Researcher: Let's start with how the design sits. The target is a DUF2383 domain-containing protein from Sphingomonas, and the binder is an 85-residue minibinder.
Target sequence, possibly one domain of the full protein: MNYDEMLHTLEEHHRRIIDGIGKIERHCAASCPGSDQLAKDRQSLTDASLARSKFVSETVVPALLEDADTDLRSALSDLLVALTAKRLMSNAHIAKWTYASIEADWAGYCSGARDIWAMMKTQIERERRALITQLRLRSADKKRASVSRPGEFLGEDA
Starting binder: SEEEEVDKLYKLIDKLRIKAKKLGVDEDFLDDKIAQLYKLVKKAKPAMKAGQALTIYDLFYEIFKIMRKIVEASGGDDLFDFDFD

Structure prediction before any mutation:
Amino acid sequence: MNYDEMLHTLEEHHRRIIDGIGKIERHCAASCPGSDQLAKDRQSLTDASLARSKFVSETVVPALLEDADTDLRSALSDLLVALTAKRLMSNAHIAKWTYASIEADWAGYCSGARDIWAMMKTQIERERRALITQLRLRSADKKRASVSRPGEFLGEDA
Amino acid sequence: SEEEEVDKLYKLIDKLRIKAKKLGVDEDFLDDKIAQLYKLVKKAKPAMKAGQALTIYDLFYEIFKIMRKIVEASGGDDLFDFDFD
């Protein structure tokens, strides 16, 4: 997977998470606790978040580490630490809010969920700052290198 | 539970302190980082009881960054090389 493909795939992961949050926000606004659709939307958001975490940790970060200077290595390590913290909080939220506990305390669920969404958005912003800029720079550098090499201009200028 | 998670953090910090000392990490550096970790866990406990997910996430982020610095000073290259699971 090249850097441009990683960039677009990462942006798609982020879009799916934001869209998934939006669906649950609408459930909380409509005051419709304990529906089958809520359960499906919660599972879909969980799956989207896990898929993004896997893609970042197994594909994007390893690819960026190959040529990383010390500052980038530190930033990538910090990002993985943040992702670990996010995973712990998401797992605690999921464990606390079963179908029964959501039904028993709808207002508590929605209040807790808003905190989780803020956390998820914060993690997405950290990923954008640490990864998207680097992927764009590396994609642009690769395009410049490709244009500069074929038919090397030294011969053509004469 | 929240109390179990806080207890796990204190145990993890104590294990890290013992192992880093065994591996020859500078004692003043280690004492400073351990003191910072205890301060952060102390802040995390009421936030966990209040269910303040964003606050807890930010505190865990800071805690894990400090733990990584101790692991690096010990000659490790991964937070989980110390078998914290």

Modeller: The binder's third helix does most of the work, lying against helices of the target. Its Tyr57, Phe60, Tyr61 and Phe64 cover a largely nonpolar strip of the target that includes Val81, Ala85, Leu88 and Met89. At one end, binder Ala53 makes a backbone hydrogen bond to target Asp115. At the other, binder Arg68 forms a salt bridge with target Asp78. Structures and binding effects here are all computed; nothing has been measured in a laboratory.

Researcher: Take a mutant with Leu54→Val, Tyr57→Arg and Phe80→Leu. Does it improve or worsen predicted binding?

Modeller: In the parent, Leu54 touches target Ala118 and Met119, Tyr57 lies against several residues including Lys86 and Arg126, and Phe80 only grazes Thr84. The prediction is that the mutant worsens binding, by a wide margin. The model can't place it confidently, so there are no new contacts to read. One plausible factor is Arg57's positive charge near target Lys86 and Arg126, but the three substitutions aren't separated. The parent stays.

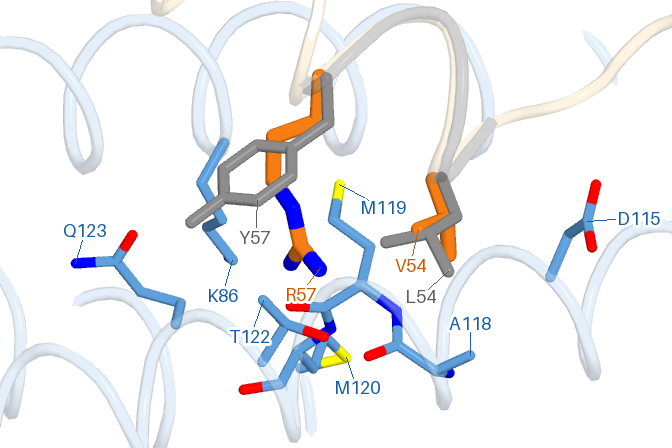
Tyr57→Arg and Leu54→Val, laid onto the parent's pose near target Lys86, Ala118, Met119 and Gln123, with the old side chains gray, the new ones orange and the target's residues blue. The close-ups each come from a single predicted structure, whose polar contacts are dashed; the text follows the consensus of the predictions, so the two can differ.

Researcher: Suppose the parent acquires Tyr61→Trp, Lys65→Tyr and Arg68→Tyr. Which way would binding move?

Modeller: Tyr61 packs against target Asp78, Val81, Ala82 and Arg126. Lys65 also lies on Asp78, and Arg68 pairs with it. Downward, most likely, and far. Again the model finds no reliable placement. The set removes two positive charges from beside the negative Asp78, which may contribute, though the larger ring at 61 could matter too. The parent is unchanged.

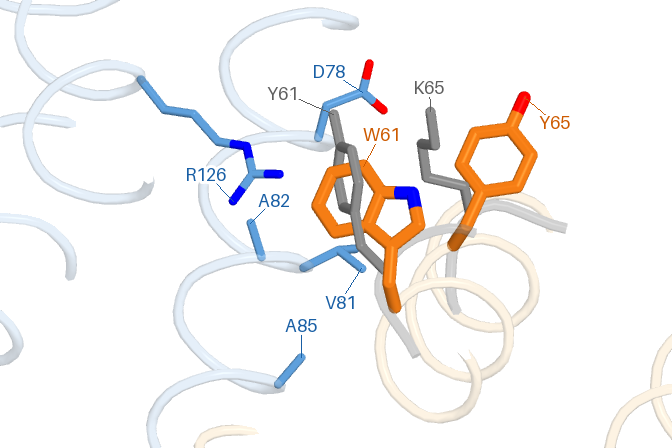
Tyr61→Trp and Lys65→Tyr beside target Asp78, Val81, Ala82, Ala85 and Arg126.

Researcher: Next, Ile56→Glu, Phe60→Ile and Lys65→Ala. Should I expect predicted binding to stay intact or change?

Modeller: Ile56 sits on target Met89, Phe60 on Ala85, Leu88 and Met89, and Lys65 on Asp78. Expect a change for the worse, and a large one. Glu56 still touches Met89, Ile60 loses it, and Ala65 has only a slight contact with Val81. A charged Glu against nonpolar Met89 looks unfavorable, but the blame can't be divided among the three. The parent stays.

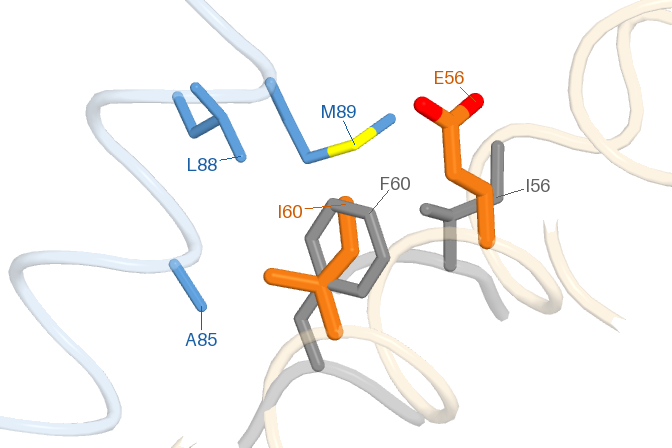
Phe60→Ile and Ile56→Glu near target Ala85, Leu88 and Met89.

Researcher: Does the combination Ala53→Asn, Phe64→Trp and Lys65→Ser reduce binding?

Modeller: Ala53 has its backbone hydrogen bond to target Asp115 and also touches Ile116. Phe64 packs on Val81, Thr84, Ala85 and Leu88, and Lys65 on Asp78. No, the mutant is predicted to increase binding. Asn53's side chain now hydrogen-bonds to the backbone of target Gly112 and reaches Met89. Trp64 keeps Val81 and Thr84, while Ser65 barely meets Val81. Asn's polar side chain offers a hydrogen bond that Ala's cannot, a likely help, though the gain belongs to the set. All three substitutions carry forward in the new parent.

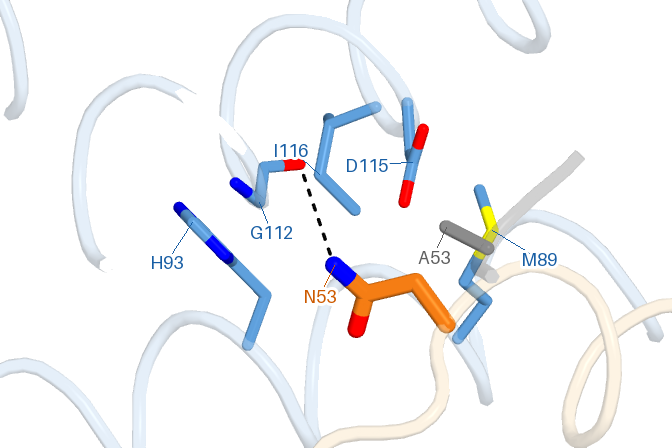
Ala53→Asn near target Met89, His93, Gly112, Asp115 and Ile116.

Researcher: From that parent, how would you describe the impact of Tyr61→Lys, Phe82→Leu and Asp83→Asn?

Modeller: Tyr61 now hydrogen-bonds to target Asp78 and packs on Val81 and Ala82. The two loop residues have no steady target contact. The predicted impact is strongly negative, with no dependable pose to examine. Lys61 could in principle attract Asp78, but it gives up an aromatic ring beside nonpolar residues, which may cost more. The mutant is dropped.

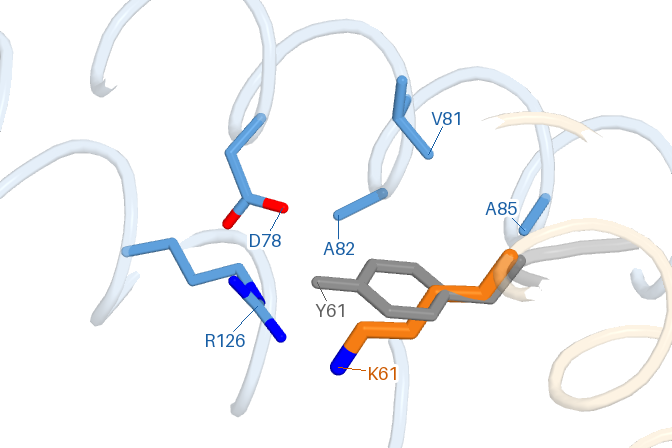
Tyr61→Lys, laid onto the parent's pose near target Asp78, Val81, Ala82, Ala85 and Arg126.

Researcher: And Glu2→Ile, Asn53→Ile and Phe60→Val: does this raise, lower or preserve binding?

Modeller: Glu2 touches nothing steadily, Asn53 has its hydrogen bond to Gly112's backbone, and Phe60 packs on target Ala85 and Leu88. The mutant is predicted to lower binding, by a lot. The pose shifts: Ile53 keeps only Met89, Val60 keeps only Ala85, and Ile2 picks up Ala95. Binder Glu5 gains a salt bridge with target Arg87, but that doesn't rescue the prediction. Ile cannot replace Asn's side-chain hydrogen bond, a probable part of the loss. The parent holds.

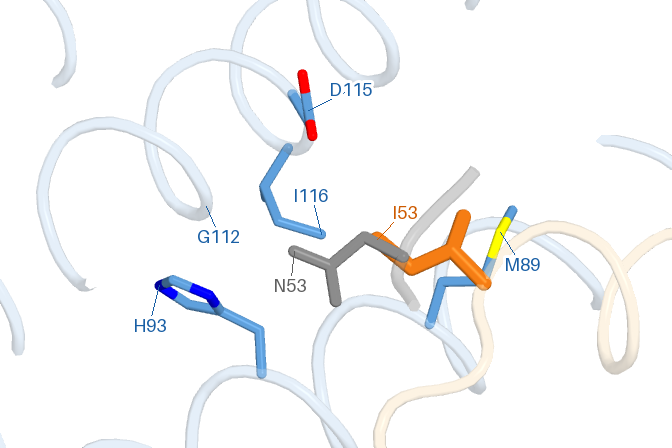
Asn53→Ile near target Met89, His93, Gly112, Asp115 and Ile116.

Researcher: Here's a single substitution, Asp85→Lys, at the very end of the chain. Does it improve or worsen binding?

Modeller: Asp85 has no steady contact with the target. Even so, the mutant is predicted to worsen binding, and severely. Lys85 touches nothing either. Elsewhere, Tyr61 loses its hydrogen bond to target Asp78, while Trp64 gains Leu88. The contacts don't explain so large a drop. The parent stays.

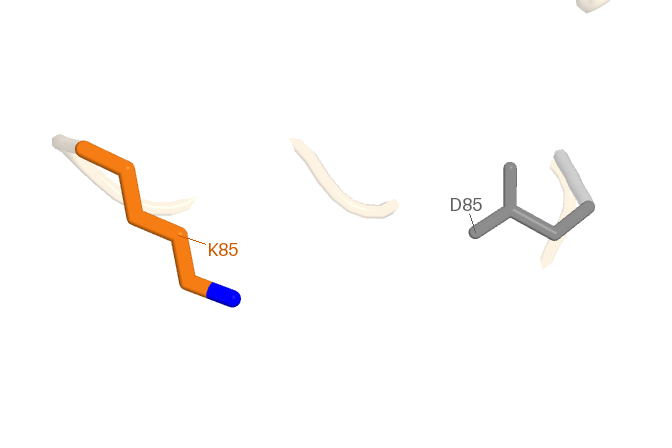
Asp85→Lys, with the old binder laid onto the new pose and no target residue close enough to be drawn.

Researcher: If the parent acquires Phe60→Lys alone, which direction would binding move?

Modeller: Phe60 packs on target Ala85 and Leu88. Downward, according to the prediction. Lys60 touches Leu88 and Met89 but loses Ala85, and Asn53 shifts its hydrogen bond from Gly112's backbone to Asp115. A positive charge probably suits this nonpolar patch poorly. Phe60 remains in the parent.

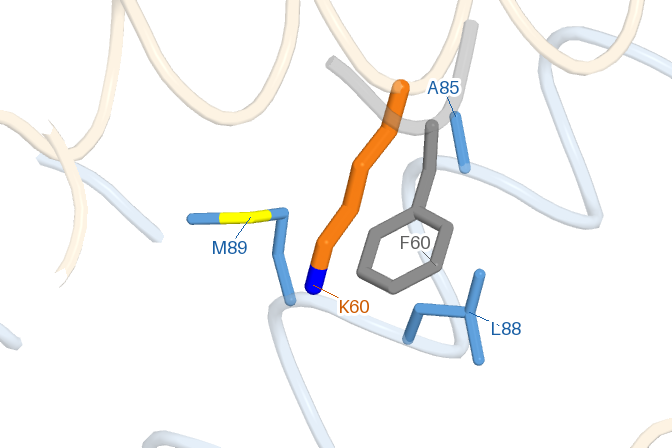
Phe60→Lys near target Ala85, Leu88 and Met89.

Researcher: Should I expect Glu2→Val, Ala50→Trp and Ile56→Tyr to leave binding intact, or change it?

Modeller: Glu2 is free of the target, Ala50 makes a backbone hydrogen bond to target Lys96, and Ile56 packs on Met89. Expect a change, much for the worse by the model's estimate. No trustworthy pose emerges. Trp50 and Tyr56 both add bulk, which may not fit, but nothing here isolates either one. The parent stays.

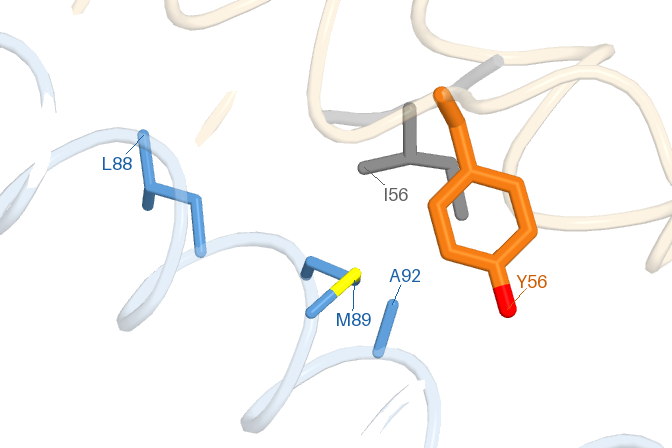
Ile56→Tyr, laid onto the parent's pose near target Leu88, Met89 and Ala92.

Researcher: Does Trp64→Val, on its own, reduce binding?

Modeller: Trp64 packs on target Val81 and Thr84. No, the substitution is predicted to increase binding. Val64 keeps both contacts. Binder Glu5 now reaches Ala95, Leu9 reaches Leu88, and Asn53 hydrogen-bonds to Asp115 rather than Gly112's backbone. A smaller nonpolar side chain seems to be enough here. Val64 joins Asn53 and Ser65 in the new parent.

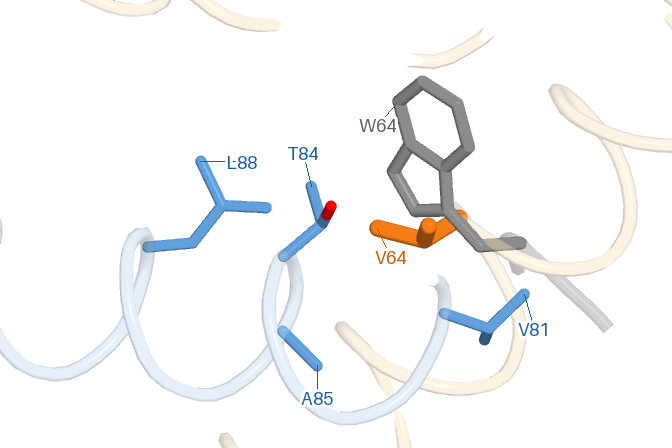
Trp64→Val near target Val81, Thr84, Ala85 and Leu88.

Researcher: Now Glu5→Asp, Met48→Phe and Phe60→Ile. What impact on binding?

Modeller: Glu5 packs on target Ala95, Met48 grazes Ala92, and Phe60 covers Ala85, Leu88 and Met89. Negative, most likely. Asp5 only brushes Ala92, Phe48 has no steady contact, and Ile60 loses Met89. Asp's shorter side chain and the missing ring at 60 may both contribute, but they come as a set. The parent is kept.

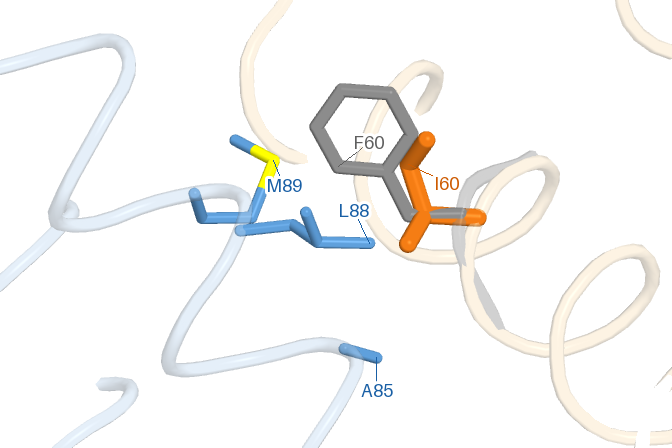
Phe60→Ile near target Ala85, Leu88 and Met89.

Researcher: Does Leu79→Phe raise, lower or preserve binding?

Modeller: Leu79 is in the C-terminal loop, without a steady target contact. The prediction is that binding is preserved. Phe79 does pack on target Leu80 and Val81, yet the added contacts bring no clear gain, and they don't show why. The parent keeps Leu79.

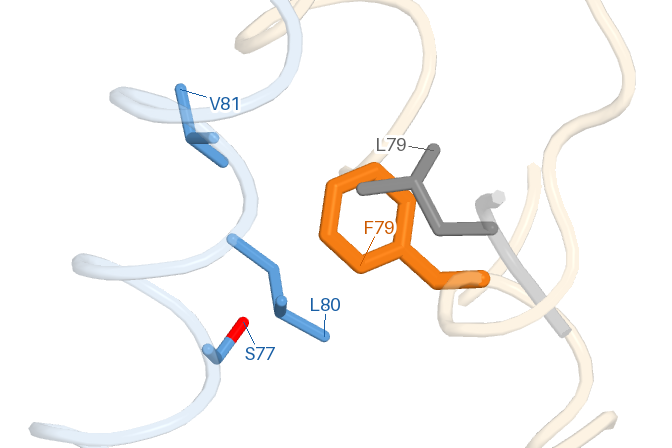
Leu79→Phe near target Ser77, Leu80 and Val81.

Researcher: Phe60→Met alone keeps that position nonpolar. Does it improve or worsen binding?

Modeller: Phe60 touches target Ala85, Leu88 and Met89. The substitution is predicted to worsen binding. Met60 holds Ala85 and Leu88 but loses Met89, and contacts by binder Glu5 and Tyr61 drop away too. Being nonpolar seems insufficient; the aromatic ring itself probably matters. Phe60 stays.

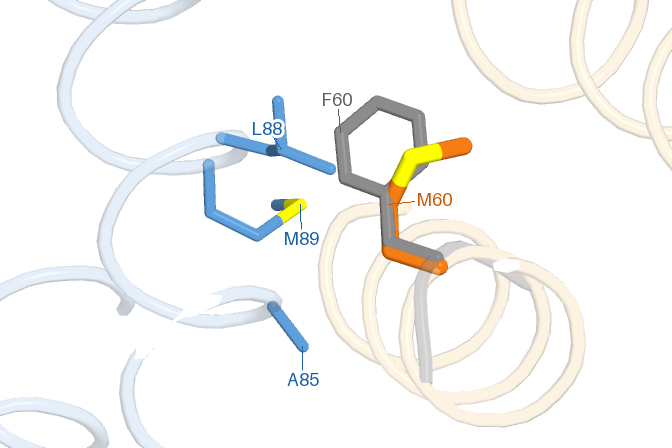
Phe60→Met near target Ala85, Leu88 and Met89.

Researcher: Suppose the parent takes on Gly51→Ala, Asn53→Asp and Ser65→Met. Which way?

Modeller: Gly51 grazes target Lys96, Asn53 packs on Met89 and Asp115 and hydrogen-bonds to Asp115, and Ser65 grazes Val81. Downward, most likely, and steeply. The pose shifts, though these residues meet largely the same neighbors. Asp53 now places a negative charge close to negative Asp115, a likely source of repulsion, with the other two changes still possible contributors. The parent survives.

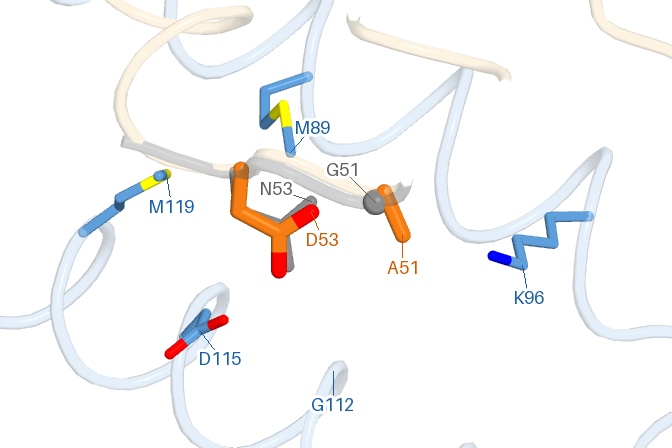
Asn53→Asp and Gly51→Ala near target Met89, Lys96, Gly112, Asp115 and Met119.

Researcher: Would Phe82→Leu alone leave binding intact, or change it?

Modeller: Phe82 has no steady target contact. Binding is expected to stay intact. Leu82 makes no steady contact either, which fits a flat result. The parent keeps Phe82.

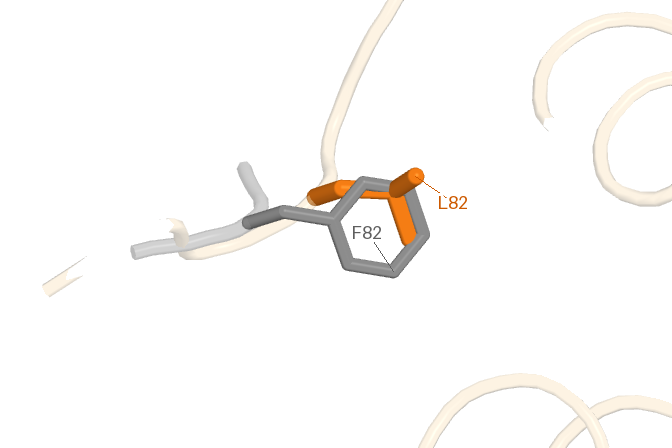
Phe82→Leu, with no target residue close enough to be drawn.

Researcher: And does Asp83→Asn alone reduce binding?

Modeller: Asp83 also sits clear of the target. No, predicted binding holds. Asn83 remains clear too, so losing this charge appears to matter little. The parent keeps Asp83.

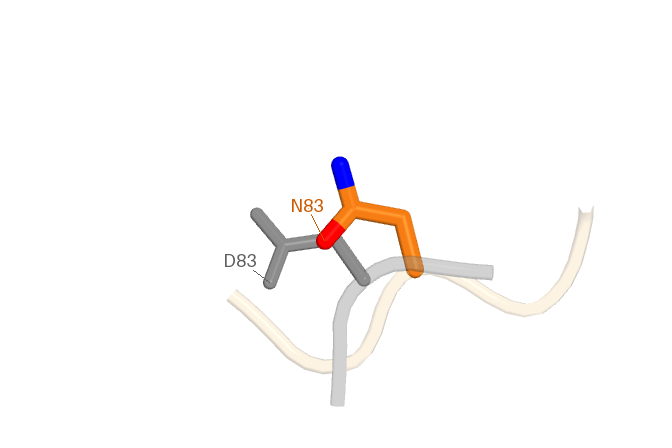
Asp83→Asn, with no target residue close enough to be drawn.

Researcher: So which design comes out best overall?

Modeller: The current parent, which differs from the start by Ala53→Asn, Phe64→Val and Lys65→Ser. It is predicted to bind far better than the starting design, and its modelled interface is confident.
Best design: SEEEEVDKLYKLIDKLRIKAKKLGVDEDFLDDKIAQLYKLVKKAKPAMKAGQNLTIYDLFYEIVSIMRKIVEASGGDDLFDFDFD

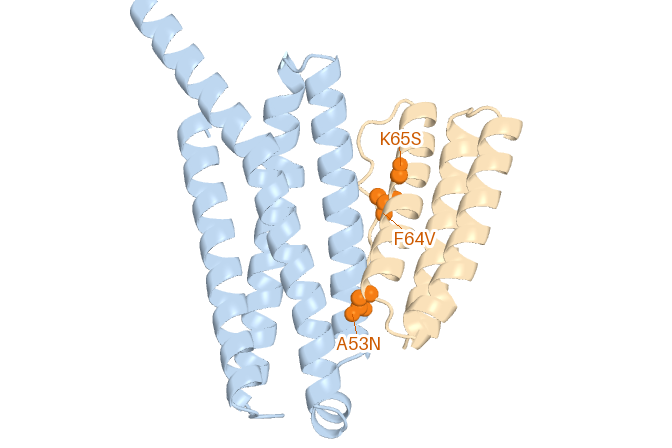
The whole final complex, with the target pale blue, the binder pale orange and the side chains that differ from the start shown as orange spheres.

Researcher: What does this target want from a binder, then?

Modeller: The predictions favor a third helix with a nonpolar, partly aromatic face. Position 60 has the clearest evidence: Phe is preferred over Lys and Met when each is tested alone, and sets containing Ile or Val there also do worse. It meets target Ala85, Leu88 and Met89.

At 64, Val beats Trp directly beside Val81 and Thr84, though Val is never compared directly with the original Phe. At 53, the predictions favor a neutral polar Asn near Asp115; sets with Ile or Asp there fall sharply, but other substitutions accompany them. Keeping Tyr57, Tyr61 and nonpolar Ile56 is also the safer course, again on evidence from combined changes only. Arg68, near Ser77 and Asp78, is worth keeping on similar terms.

What to avoid is charge against the nonpolar strip, and probably negative charge beside Asp115. Extra contacts aren't a goal in themselves, as Phe79 shows. Nor is a residue free to change just because it touches nothing: positions 82 and 83 tolerate the single substitutions tried, but Asp85→Lys is predicted to be very costly, for reasons the contacts leave open.